The site on this DUF2750 domain-containing protein from Pseudoalteromonas mixes carboxylates, which are costly to strip of water, with aromatic side chains and an accessible strand edge. A binder must accommodate all three within one interface.

The target sequence is: MNDLELESEVVNFVTVVKQSEQVWALGAEDGGFVIVESNQFEESDVLLLWADESAALEQCKDEWEEFKPIAIDLDSLLDEWVEDLRDDNALIGINWNNDNVCVEIEPVSLARALAD

The starting design, a 77-residue minibinder, is: SRRRNQPARYMGLPENVKEVKEKLKKDLKKLGVDEKTSEEVIELLKEVRKEYRKKRRPLSYEKLKEYAVLIYKKLQQ

The predicted pose of the binder on its target:
Amino acid sequence: MNDLELESEVVNFVTVVKQSEQVWALGAEDGGFVIVESNQFEESDVLLLWADESAALEQCKDEWEEFKPIAIDLDSLLDEWVEDLRDDNALIGINWNNDNVCVEIEPVSLARALAD
Amino acid sequence: SRRRNQPARYMGLPENVKEVKEKLKKDLKKLGVDEKTSEEVIELLKEVRKEYRKKRRPLSYEKLKEYAVLIYKKLQQ
């Protein structure tokens, strides 16, 4: 992922989320949320988030058809989720797509951008 | 390089964690626990929640409340 593409996609995500005041994750029936393995750090979890419900829903197919988009309030993300993800050394993955790639970002870095 | 076929799941974090915290504060108040102590109990619950995330186990509200009561009792000793 080149630096220009990363900045652009993160900026768009932040812009949408600041306005909507929510993000979207993929929820499972067992109460868990979909993660993937980090492309940058072996064995690091990446929690997948989308700015738009439709983008998250597009991924609920094939092996992932059992999952559903779940809205998470921005307040909950910033005040609770970021701290827990940081404690777990997990990353946030923005906008996982049909090519099975996302933009990985540290939870604190995303929180700074969203609080700005 | 990333696989899609068998996604793992991040556990122990409810989508509405702030609402769960507020519900727990309300339930502790019904049990006679003051607000300052309830906040201390909730802070100490972070370790329980982390254990459930590490083990990838779901943590129900009823179980969370059970832990909260146990922590409260310990603080009273």

Nothing here is measured at the bench: both structures and outcomes are computed. Each mutant is made from, and compared with, the best design so far, called the reference. Edits are always to the binder, and the residues they are said to contact belong to the target.

The first mutant combines R4E and L13R in the binder's N-terminal loop, where R4 hydrogen-bonds through its backbone to W64 and L13 rests against W81 and D84. The model predicts greatly impaired binding. No reliable pose emerges, so a charge reversal and a charge placed beside tryptophan remain equally plausible causes.

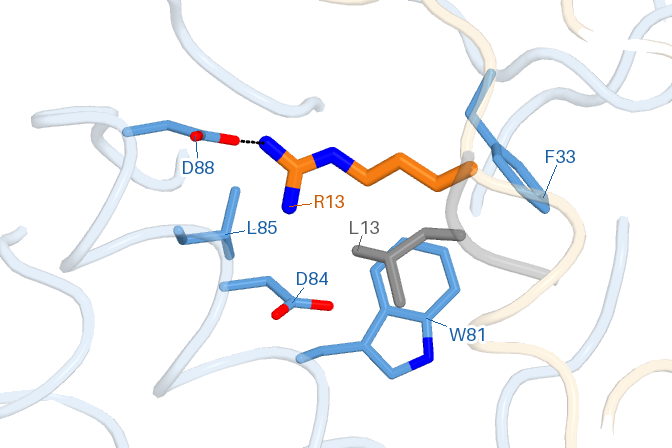
L13R is shown near target W81, D84 and L85, with the old side chain gray, the new one orange and target residues blue. Only one of the repeated predictions is pictured each time, with dashes for its possible hydrogen bonds; some don't hold up in repeat predictions, and the text doesn't count them.

M11R replaces a loop methionine lying against D30 and G32. With this edit, the modelled association seems to deteriorate sharply, and the binder cannot be placed with confidence. Despite the nearby acid, the position may need a less polar side chain to cover the target's backbone.

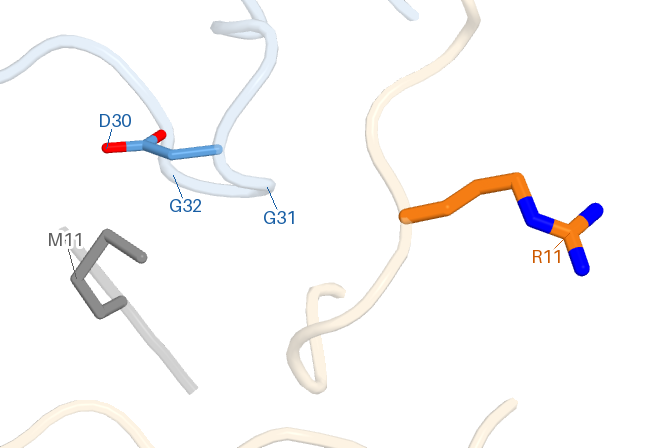
M11R is laid onto the earlier design's pose beside target D30, G31 and G32.

R4W and R53Y alter the W64 contact and a second-helix arginine that forms salt bridges with D84 and D88. Once they are made, the binder is predicted to grip far more loosely than the reference. The pose is uncertain; tyrosine cannot keep those salt bridges, but the tryptophan may also contribute.

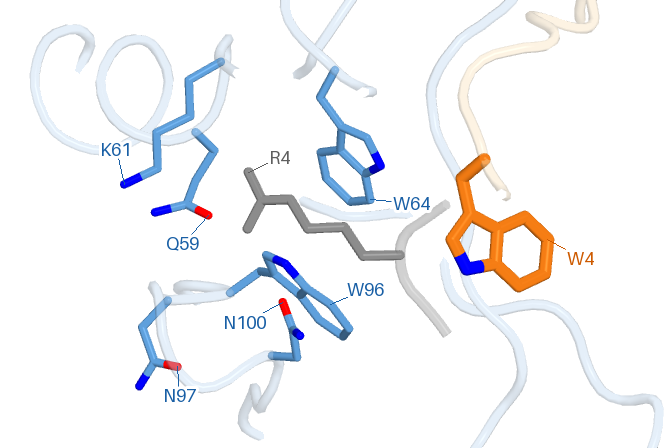
R4W is laid onto the earlier design's pose near target W64, W96 and N100.

R4K changes the same W64 contact, while R9P removes a loop arginine that touches A28, G32 and F67 and pairs with D30 and E66. For this mutant, we would expect weaker binding than the reference's. With no dependable pose, the loss of R9's charge is only a suspect, inseparable from the other changes.

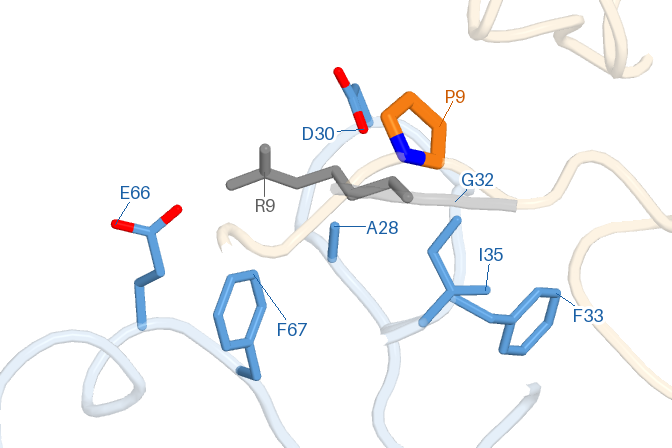
R9P is shown among target A28, D30, G32, E66 and F67.

N5Q lengthens a loop residue that only grazes E63. In silico, it should not appreciably alter affinity. Glutamine is just as peripheral, which probably explains the result, although binder Q6 gains a hydrogen bond to E66. The starting design remains the reference.

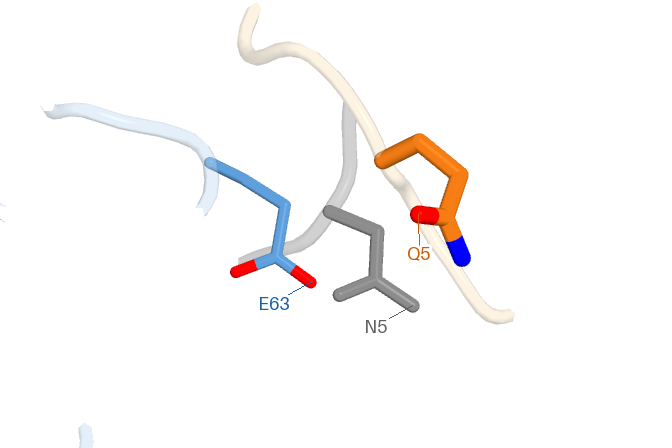
N5Q is shown beside target E63.

R4P, made alone, replaces the arginine whose backbone bonds to W64. The model predicts improved binding, and this mutant becomes the reference. Proline keeps the hydrogen bond and settles against V36 and W64. Its ring probably suits this nonpolar patch and may also restrain the loop, lowering the cost of ordering it.

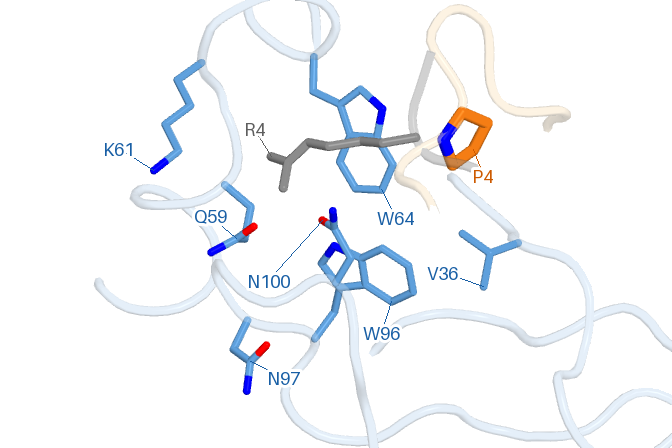
R4P is shown near target V36, W64 and W96.

R2N changes a loop residue in marginal contact with W96 and N100. With this edit, the predicted association seems to hold, and the reference stays. Asparagine is equally detached, suggesting that this side chain contributes little.

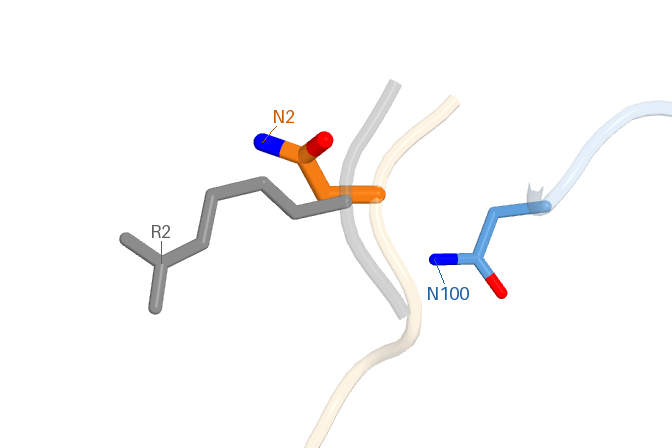
R2N is shown beside target N100.

A8M and K18S come together. Binder A8 lies against I35 and pairs with its backbone, while K18, in the first helix, touches D75 and forms a salt bridge with D79. Once both are made, the binder is expected to grip more loosely than the reference. M8 preserves alanine's contacts, but S18 merely brushes S76. The lost salt bridge is a plausible cause, though neither edit is tested alone.

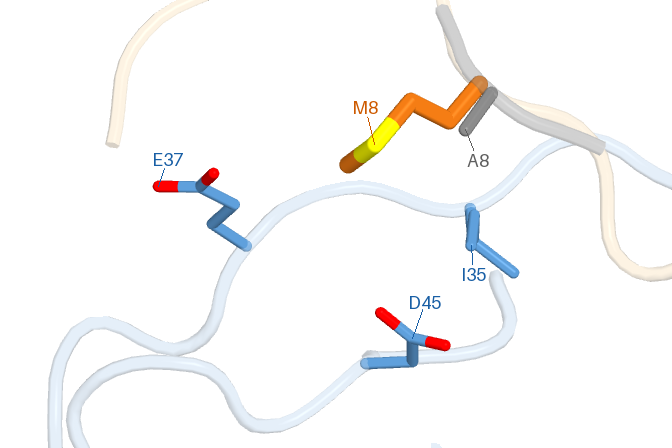
A8M is shown with target I35, E37 and D45.

R9S shortens the arginine that now contacts A28, G32 and F33 and pairs with D30. We would expect binding to be weaker than the reference's. Serine reaches only G32, which suggests that arginine's length, charge or both are useful here.

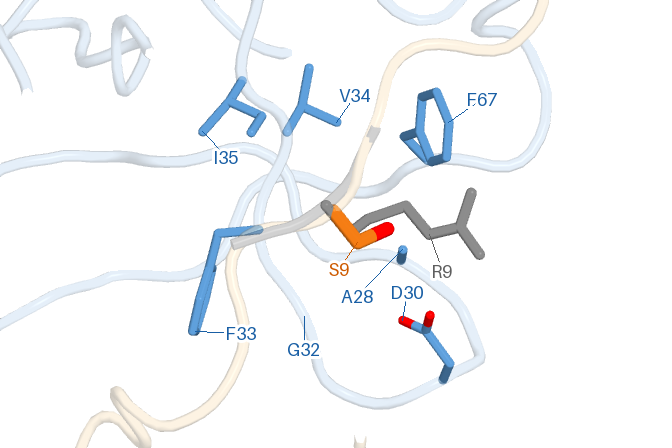
R9S is shown among target A28, D30, G32 and F33.

N5L replaces an asparagine that, in this reference, leans on E63. In silico, affinity should be essentially unchanged, and the edit is not kept. Leucine leans on E63 too, so this contact appears indifferent to polarity.

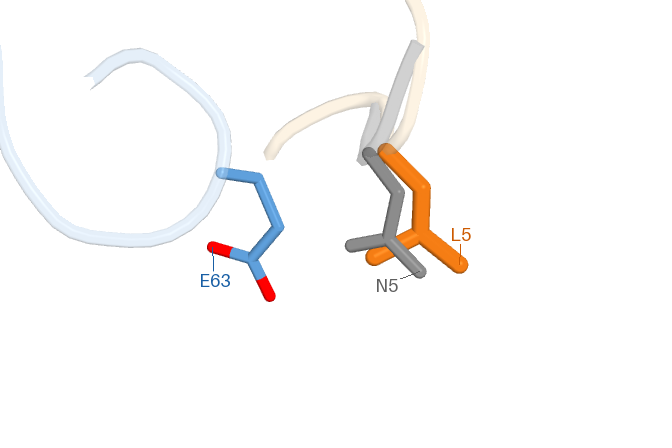
N5L is shown beside target E63.

P7R removes a loop proline nestled against V34, W64 and F67. The model returns impaired binding. Arginine finds no stable partner, and the backbone bond between binder A8 and target I35 disappears. Proline probably both fills the hydrophobic patch and aligns its neighbour with the strand.

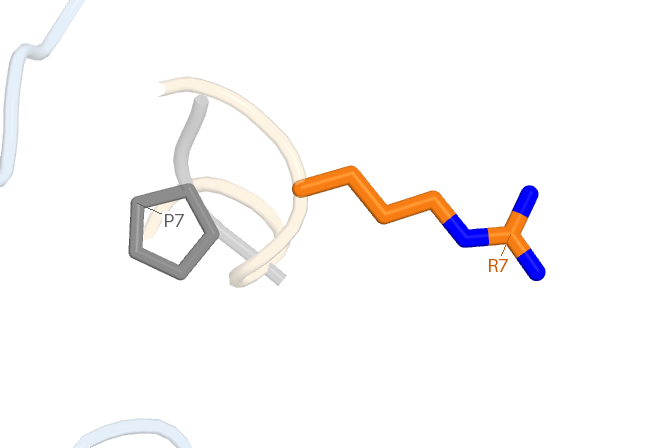
P7R is shown with the old binder laid onto the new pose and no target residue close enough to draw.

V17P changes a first-helix valine that contacts E80. With this edit, the computed association seems to hold, so valine stays. Proline touches S76 as well as E80, and binder P14 gains a backbone hydrogen bond to W81. These gains may be offset as binder K21 and R53 lose packing against E80 and D88, respectively.

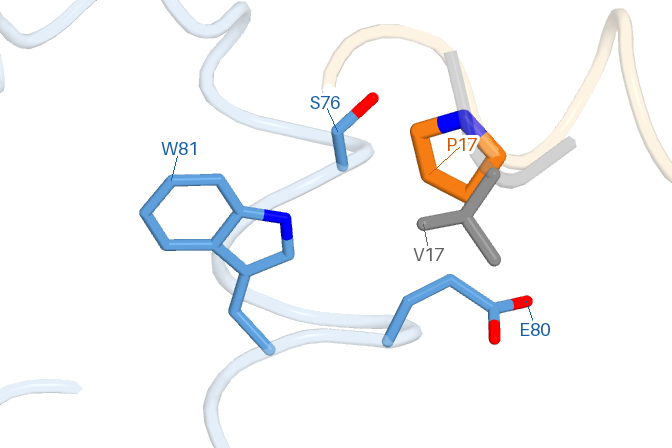
V17P is shown with target S76, E80 and W81.

M11Y and L13M change the loop residues that cover D30 and G32, and W81 and D84, respectively. Once they are made, the binder is predicted to grip far more tightly, and both join R4P in the reference. Y11 hydrogen-bonds to D30 and spreads over D30, G31 and G32, while M13 adds E80 to leucine's contacts. A flat ring plausibly suits the exposed glycine backbone, and flexible methionine may fit better around W81, but the credit cannot be divided.

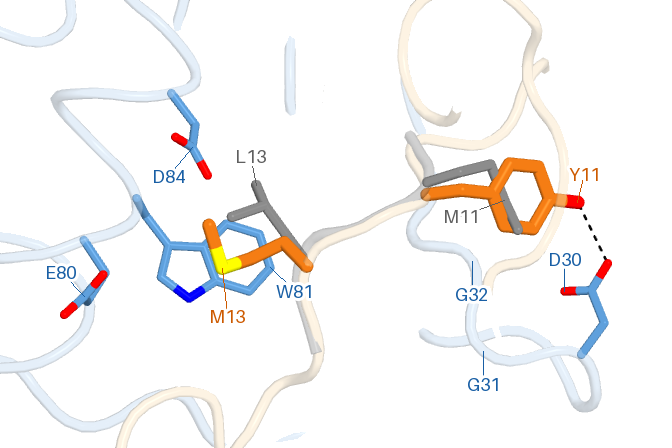
M11Y and L13M are shown with target D30, G31, G32, E80, W81 and D84.

A8S adds a hydroxyl at the I35 contact, and Y11F removes the one that bonds to D30. For this mutant, we would expect weaker binding than the reference's. S8 retains alanine's contacts, and F11 covers the same surface as tyrosine without the hydrogen bond. That loss is a likely cause, although serine beside isoleucine could also carry a cost.

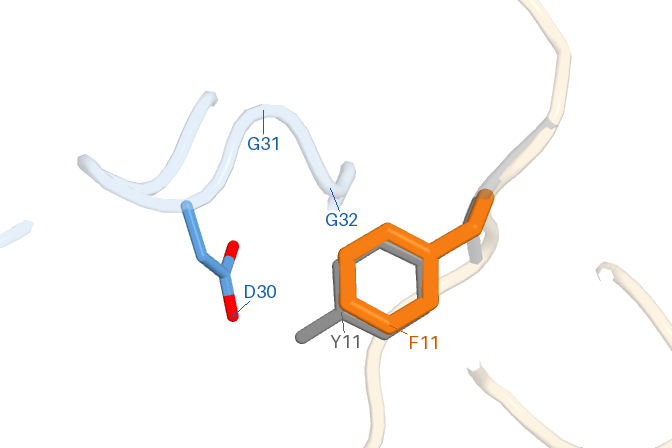
Y11F is shown against target D30, G31 and G32.

R9G removes the side chain now touching A28 and bridging D30 and E66, while P14I replaces a loop proline that scarcely reaches W81. In silico, the pair should lower affinity greatly. No trustworthy pose results; lost salt bridges and a more flexible loop are both reasonable explanations.

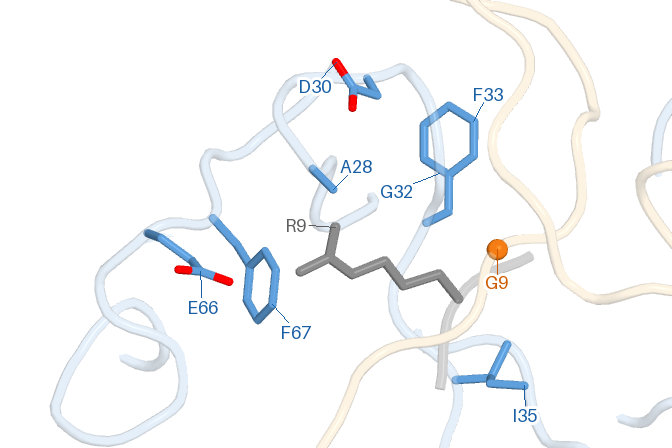
R9G is shown among target A28, D30, E66 and F67.

V17P is now made in the reference carrying Y11 and M13, where valine still contacts E80. The model predicts improved binding, and the edit is carried forward. Proline again spans S76 and E80; elsewhere, binder R9 regains G32 and F67, and binder Y10 hydrogen-bonds to D45 while losing packing on F33 and W81. Since proline's own contacts match the earlier attempt, they do not explain the difference, which may depend on the altered loop.

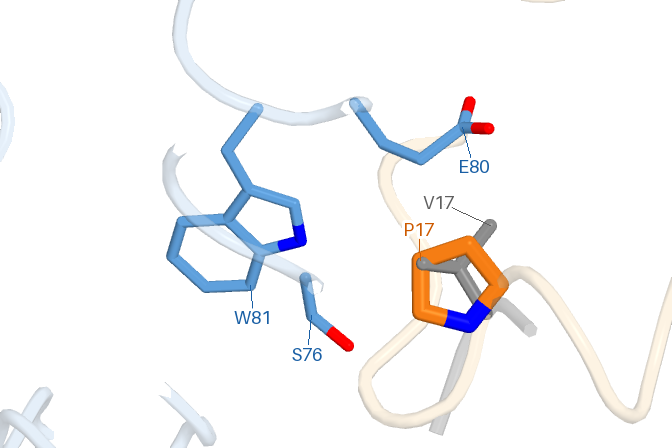
V17P is shown beside target S76, E80 and W81.

S1Y replaces the terminal serine, whose backbone bonds to N39, and E15R replaces a loop glutamate lying against I70 and I72. With these edits, the modelled association seems to deteriorate severely. Y1 touches a broad patch including N39, W96 and C102 and hydrogen-bonds to E104, while R15 keeps only I70 and binder Y10 loses D45. These contacts do not readily explain so large a decline, and either edit could be responsible.

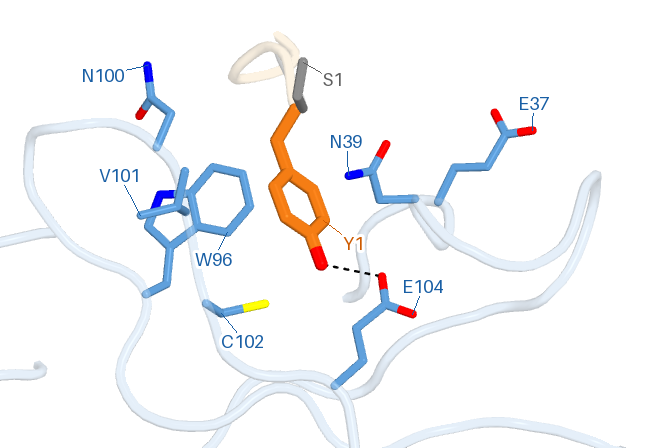
S1Y is shown near target N39, W96, N100, C102 and E104.

The best design overall carries R4P, M11Y, L13M and V17P. Its interface is modelled with confidence, and its predicted binding is far better than the starting design's.

Its sequence is: SRRPNQPARYYGMPENPKEVKEKLKKDLKKLGVDEKTSEEVIELLKEVRKEYRKKRRPLSYEKLKEYAVLIYKKLQQ

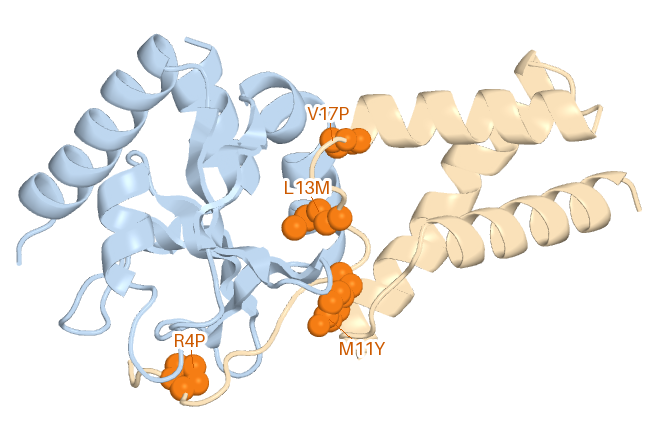
The whole final complex shows the target in pale blue, the binder in pale orange and side chains that differ from the start as orange spheres.

For this target, the predictions favor an extended loop that pairs with the strand edge, through the backbones of binder A8 and Y10 to target I35 and F33. Along that loop they favor prolines at positions 4 and 7 against the patch around W64, and an arginine at 9 that reaches D30 and E66. Tyrosine at 11, over D30 and the glycines, is favored together with methionine at 13 against L47, W81 and L85; with that pair present, so is proline at 17. Binder K21, K46, R49, R53 and R56 meet the surrounding acids, although none is tested alone.

Positions 2 and 5 tolerate the substitutions tried without predicted gain. The predictions disfavor shortening R9 and placing arginine at 7 or 11, however acidic the target is overall. Less certainly, because the evidence comes from paired edits, they also disfavor removing the Y11 hydroxyl or the charges at 18 and 53.